# Nanobody designs against an Actinomycetota DUF4258 domain-containing protein

Target, the DUF4258 domain-containing protein (possibly one domain of it): MESEPIILDSAHRHGVTDAAMLHALRYPVRHFVQDDAMTMFIGPDETGILVEVGVIEWHGVIAIAHAMRPARSKYLR

Starting nanobody (VHH): EVQLQASGGGLVQAGGSLRLSCAASRSIANVLLTGWYRQAPGKQRELVASIFFLGVTYYPDSVKGRFAISRDNAENTVYLQMNSLKPEDTAVYYCNTTLFGSEQFWGQGTQVTVSS

Here is the predicted structure of the unmutated complex.
């Protein structure tokens, strides 16, 4: 059974719902590392709109620290 | 540090099945992904299956529907079930664990040979 990541307050800054973040992480189309050691995932929300979700890991804890809907176009090239 | 040990390879006739195992030296529940790669002589290593930290799987078209990756977090082991094997699947198979932050660890390969 998979544990869901903790969702930090910073992930809500742009109004993305928890459900949209989790859907994108379950069906990612791509991922890459950002400068601050965040792993960015690009994937669809429940309606098929691509969202970006930034994930960090520390001390064995996986947390969503960033989300934006729609995903920024620079991450789609 | 993650040490990976792959096993289960062998000689099999076309149409047959094999199950590969990859035992990890520590928990693989919180890694970014674990995957199986293969490399035939003279070819580049290619991904054949991956499983992400939330359990979603990916397969390239060449093996989709024939190969299945699974993970047993309690045993720190990842499996590759290979069905309907073809001579083109002959290769050394490697398992890999990728951490958040993109550091990778590789197991030693296990030979799979599919005879016609």

Residues are numbered sequentially along each chain, not by an antibody scheme. All structures and binding changes came from computational prediction rather than laboratory measurement.

The site centred on a largely hydrophobic patch formed by target strand residues F41, V55 and I62 and helix residue L25. From the binder's CDR1, N30 hydrogen-bonded to the backbone of target G60 and lay against I62, while binder L32 met target F41. In CDR2, F52 contacted target H31 and F41, and binder F53 spanned target L25, F41 and I62. Binder L54 rested on target L25, and binder V56 on target R26 and P28. F100 in CDR3 covered target T39, F41, V55, E57 and I62, and framework R71 formed a salt bridge with target E2.

Every edit was on the binder. Each design was made from and compared with the parent, meaning the best design up to that point.

Design 1. Carrying N30P, L33V and F53T, the modelled complex appeared less stable than the parent's. No reliable pose emerged, so the new contacts were unknown. Proline lacks the amide side chain of N30, and threonine would cover less of target L25, F41 and I62 than F53 had. Either loss could have mattered.

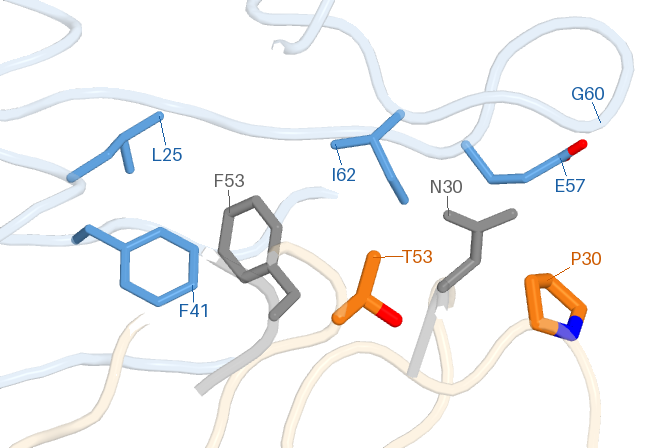
F53T and N30P near target L25, F41, G60 and I62, with old side chains in gray, new ones in orange and target residues in blue. Each close-up shows one of several predicted models, with close polar atoms joined by dashes; the text follows the consensus of the predictions, so the two can differ.

Design 2. The interaction made by the N30G, V56I and F100L variant was predicted to lose strength against the parent. Its placement was uncertain. Glycine removed a side chain that had met target I62, and isoleucine added bulk beside target R26 and P28, but neither effect could be separated from that of F100L.

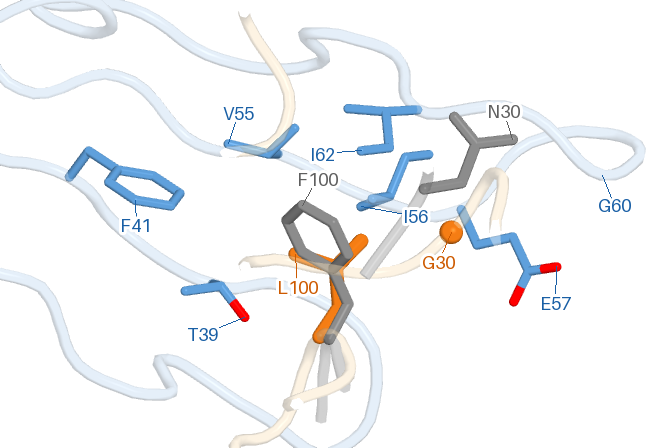
F100L and N30G beside target T39, F41, V55, G60 and I62.

Design 3. With L33A, F53L and L54R, binding was expected to decrease relative to the parent. The binder could not be placed reliably. Plausible costs were losing the F53 ring from the hydrophobic patch and putting a charge where L54 had met target L25.

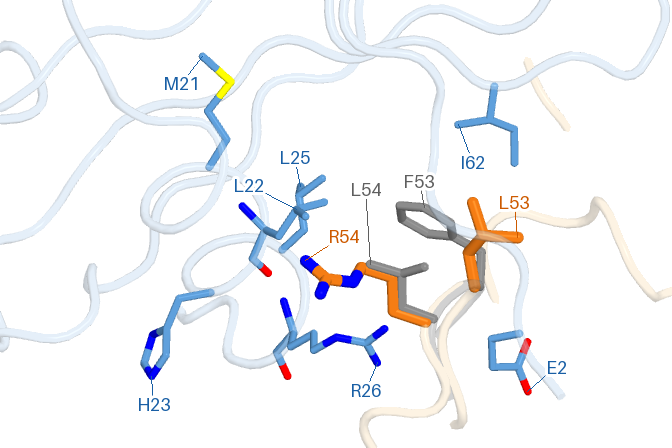
L54R and F53L, laid onto the parent's pose, near target L22, L25, R26 and I62.

Design 4. In silico, the affinity of the A29R, V31I and V56A variant improved greatly over the parent's. Binder A56 kept target P28 but released R26, which binder L54 now contacted along with target P5. Binder R29 only grazed target G60, and binder I31, like the valine before it, made no steady contact. Binder N30 traded its hydrogen bond to target G60 for contact with E57, and binder F53 left target L25. A smaller residue at 56 may have let CDR2 settle better, though no edit was tested alone. This design became the parent.

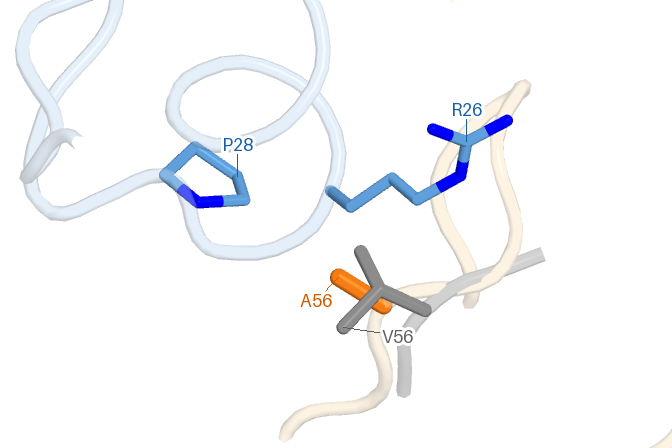
V56A beside target R26 and P28.

Design 5. Carrying R29A, F100L and S102G, the predicted complex appeared less stable than the parent's. L100 kept target V55 and I62 but exchanged T39 and F41 for I56 and E57. Binder positions 29 and 102 remained marginal, while binder N30 lost target I62 and binder F53 regained target L25. Reduced coverage of target T39 and F41 may have been costly in this pose.

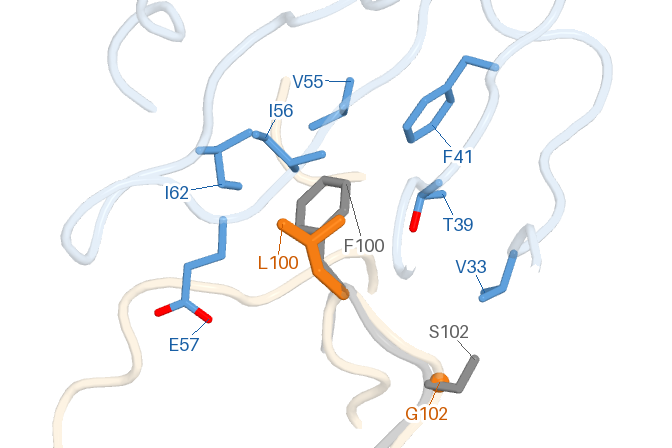
F100L and S102G with target V33, T39, F41, V55 and I62.

Design 6. The interaction made by the F52Y, L54I and F100W variant lost much of the parent's predicted strength. No dependable pose was obtained. Both phenylalanines had lain against target F41, so larger rings bearing polar groups may have fitted poorly. Isoleucine also changed the branching of the side chain facing target P5, L25 and R26.

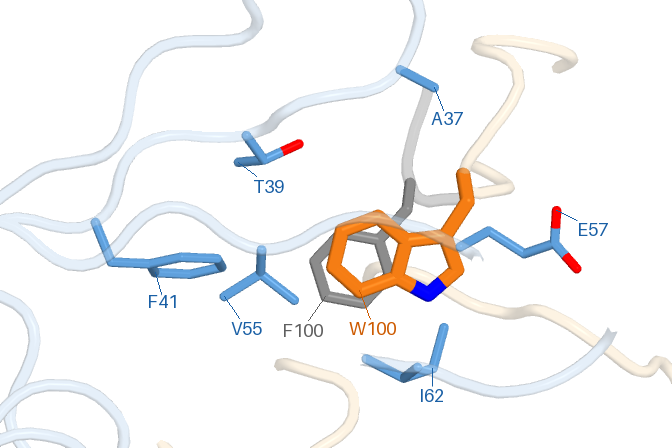
F100W among target T39, F41, V55, E57 and I62.

Design 7. With L32F, L33R and A56L, binding was expected to fall far below the parent's. The new contacts could not be established. All the edits added bulk, which may have crowded target T39 and F41, H31, and P28, respectively.

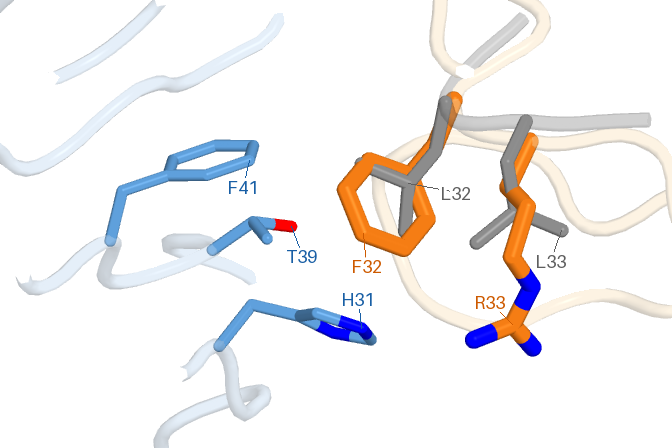
L32F and L33R near target H31, T39 and F41.

Design 8. The computed affinity of the N30S, F100L and S102G variant declined relative to the parent's. Binder S30 preserved the asparagine's hydrogen bond to target E57 but no longer reached I62. L100 touched only target I56 and I62, giving up T39, F41 and V55, and G102 still just brushed target V33. Thinner hydrophobic packing was a likely cost, even though binder F53 picked up target L25.

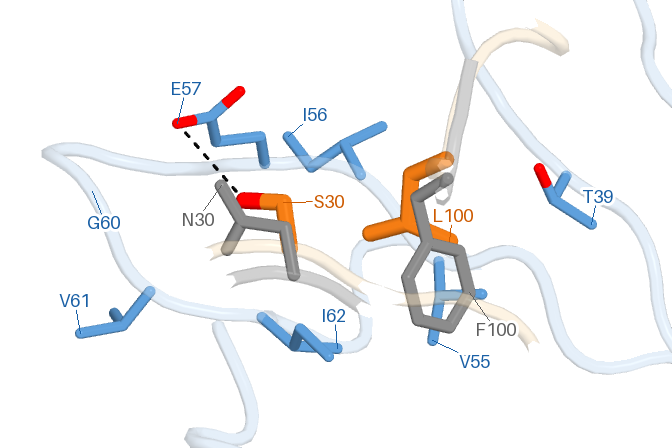
F100L and N30S beside target T39, V55, I56, E57 and I62.

Design 9. Carrying L32K, L54M and Y58N, the modelled complex appeared more stable than the parent's. K32 gave up target F41 but stayed against T39 and added a hydrogen bond to it, a role suited to lysine's long carbon chain and terminal amine. The flexible M54 retained target P5, L25 and R26 and also reached E4. Binder position 58 had no steady contact before or after. The gain could not be assigned to one edit, and it came although binder R71 lost its salt bridge and binder N30 lost target I62. This design became the parent.

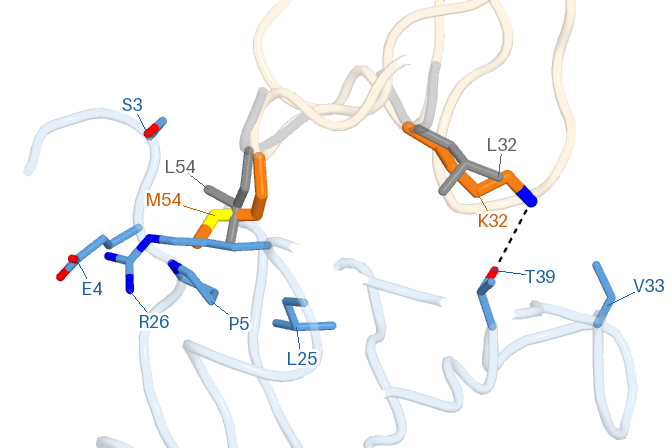
L54M and L32K with target E4, P5, L25, R26 and T39.

Design 10. The interaction made by the F52L, F53N and F100W variant was predicted to be far weaker than the parent's. Its pose was unresolved. The replaced phenylalanines had all converged on target F41, and polar asparagine was probably a poor match for the surface of target L25, F41 and I62.

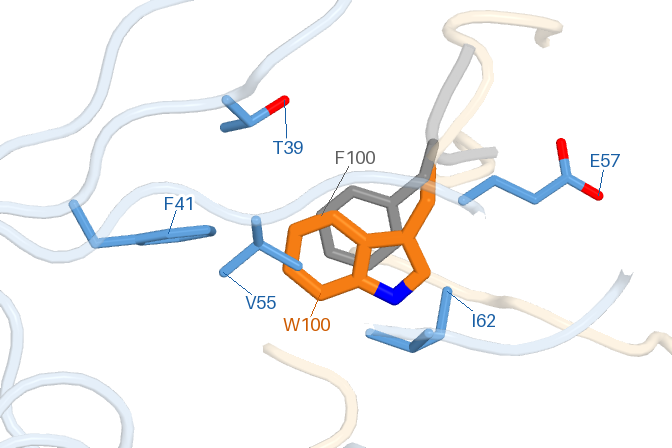
F100W near target T39, F41, V55 and I62.

Design 11. With R29S, L33F and F100L, binding was expected to decrease from the parent's level. Binder S29 hydrogen-bonded to the backbone of target G60, as the parent's arginine had, and binder F33 made firmer contact with target H31. However, L100 lacked the contact with target F41, and binder K32 lost its packing against target T39. These losses may have outweighed the gain.

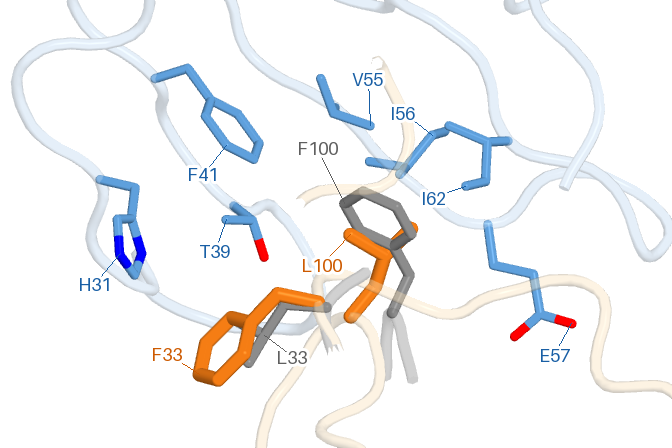
F100L and L33F beside target H31, T39, F41, V55 and I62.

Design 12. In silico, the affinity of the K32F, M54S and F100L variant declined sharply relative to the parent's. F32 contacted target H31, T39 and F41 but could not keep lysine's hydrogen bond. S54 hydrogen-bonded to the backbone of target L25 while giving up E4, P5 and R26, although binder A56 picked up the last of these. L100 left target T39 and F41 for I56 and E57. The new contacts apparently did not compensate for those lost.

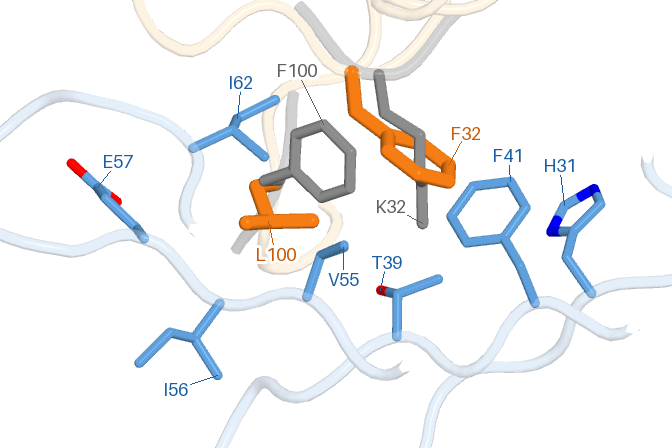
F100L and K32F with target H31, T39, F41, I56 and E57.

Design 13. Carrying L33E, F52Q and F53V, the predicted complex appeared much less stable than the parent's. No trustworthy pose was found. The CDR2 rings had together covered target L25, P28, H31, F41 and I62, and glutamine and valine offered much less nonpolar surface. Glutamate also brought a charge near the patch.

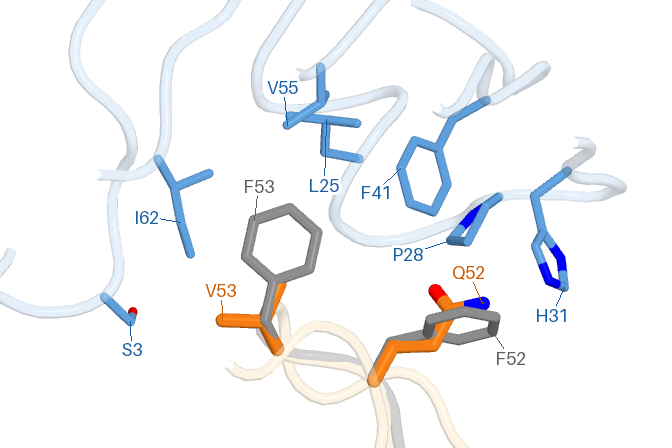
F53V and F52Q, overlaid on the parent's pose, near target L25, P28, H31, F41 and I62.

Design 14. The interaction made by the L33N, F52T and F53T variant lost a great deal of computed strength against the parent. Its geometry was again uncertain. Small polar side chains replaced hydrophobic ones, probably leaving target F41 and its neighbours poorly covered.

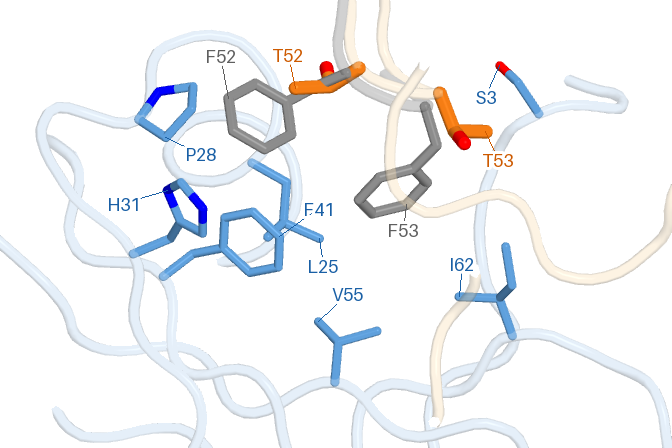
F53T and F52T, laid onto the parent's pose, beside target L25, H31, F41 and I62.

Design 15. With K32V, F52I and F53D, binding was expected to drop steeply relative to the parent. There was no reliable pose to inspect. Valine's side chain could not hydrogen-bond to target T39, and burying aspartate's charge against target L25, F41 and I62 would probably be costly.

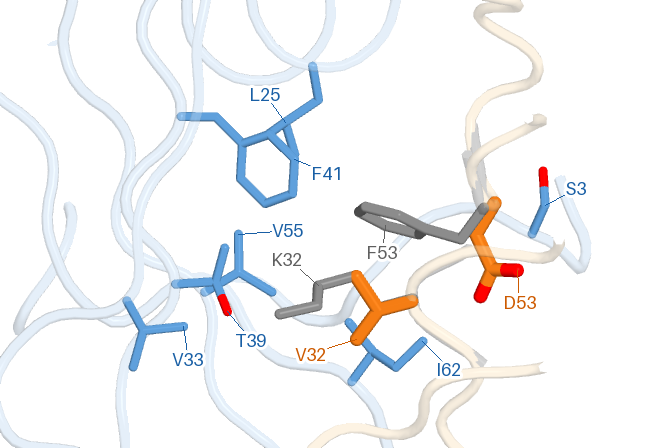
F53D and K32V, placed on the parent's pose, with target L25, T39, F41 and I62.

Design 16. The computed affinity of the F52Q, F53Y and F100Y variant fell far below the parent's. The binder's position was unsettled. Tyrosine kept the rings at 53 and 100 but added hydroxyls where the parent had met target F41 and I62. These may have lacked partners, although F52Q could also have been responsible.

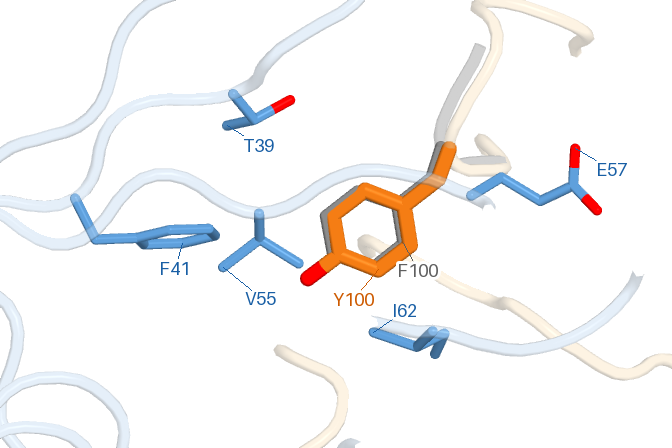
F100Y, overlaid on the parent's pose, near target T39, F41, V55, E57 and I62.

Design 17. Carrying K32L, M54L and S102G, the modelled complex appeared less stable than the parent's. L32 regained target F41 but lost the hydrogen bond to T39, and binder L54 fell short of target E4 and P5. Position 102 had no steady contact either way. Binder N30 moved from target E57 to I62, which binder F53 no longer touched. This partial reversal suggested that K32, M54 or both had helped in design 9, though S102G clouded the comparison.

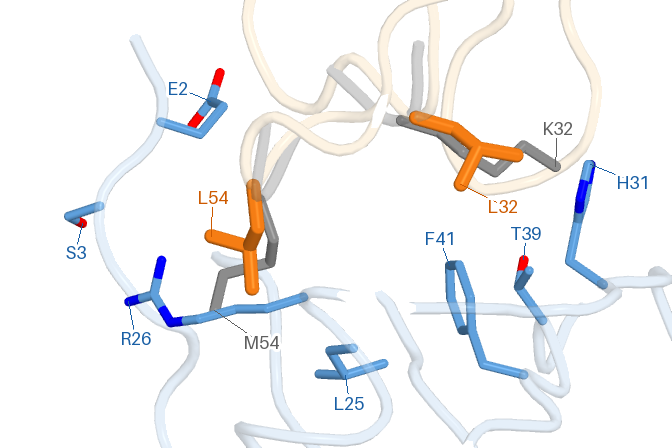
M54L and K32L beside target L25, R26, T39 and F41.

Design 18. The interaction made by the F52N, T98V and F100L variant gained predicted strength over the parent. The pose shifted. N52 left target P28 and H31, kept F41 and hydrogen-bonded to the backbone of L25. V98 met target V33, where threonine had made no steady contact, and L100 lay against target E57, V61 and I62. Binder K32 added hydrogen bonds to the backbones of target A37 and V55 and packed against V55, while binder N30 and M54 lost their packing with target E57 and P5, respectively. The rearrangement may explain why F100L was accommodated here after appearing only in weaker designs, but no edit was isolated. All three were kept.

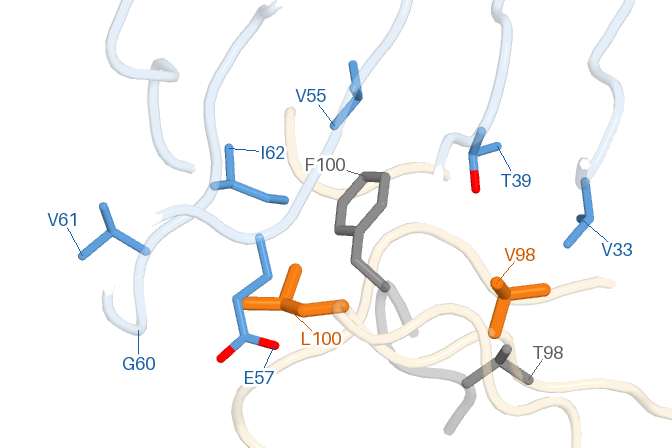
F100L and T98V with target V33, V55, E57, V61 and I62.

Design 18 was the best overall, with a confidently modelled interface and far better predicted binding than the start. It carried A29R, V31I, L32K, F52N, L54M, V56A, Y58N, T98V and F100L.

Final nanobody: EVQLQASGGGLVQAGGSLRLSCAASRSIRNIKLTGWYRQAPGKQRELVASINFMGATNYPDSVKGRFAISRDNAENTVYLQMNSLKPEDTAVYYCNTVLLGSEQFWGQGTQVTVSS

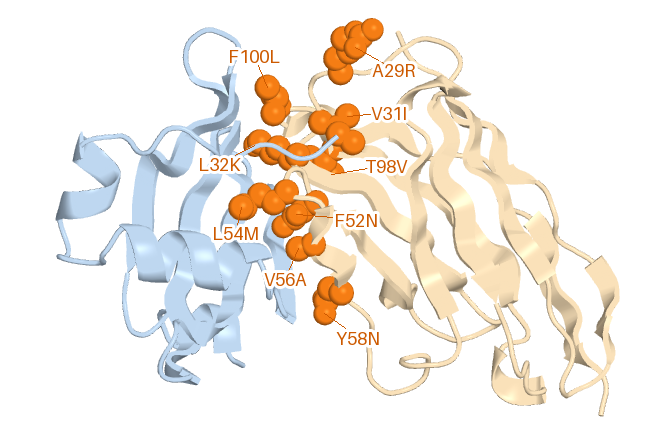
The whole final complex, with the target in pale blue, the binder in pale orange and side chains that differ from the start as orange spheres.

Overall, the predictions favored a hydrophobic centre with hydrogen bonds around it. Binder F53 held that centre, finally contacting target P5, L25, F41, V55 and I62. Every design that replaced it fared worse, though always with other edits present. Around it, the favored binder had lysine at 32 to bond with target T39 and nearby backbone, methionine at 54 against target L25 and R26, and a small residue at 56 beside target P28. Binder L33, Y37 and L47 met target H31, and binder N58 reached the backbone of target V29.

Preferences at binder positions 52 and 100 depended on context. Phenylalanines were favored in the earlier pose, whereas asparagine and leucine worked in the shifted one, together with hydrophobic V98 against target V33. With the caution that all edits were tested in groups, the predictions argued against small, polar or charged residues at 53, larger rings at 100, nonpolar replacements for K32, extra bulk at 56, glycine at 102 and replacement of L33.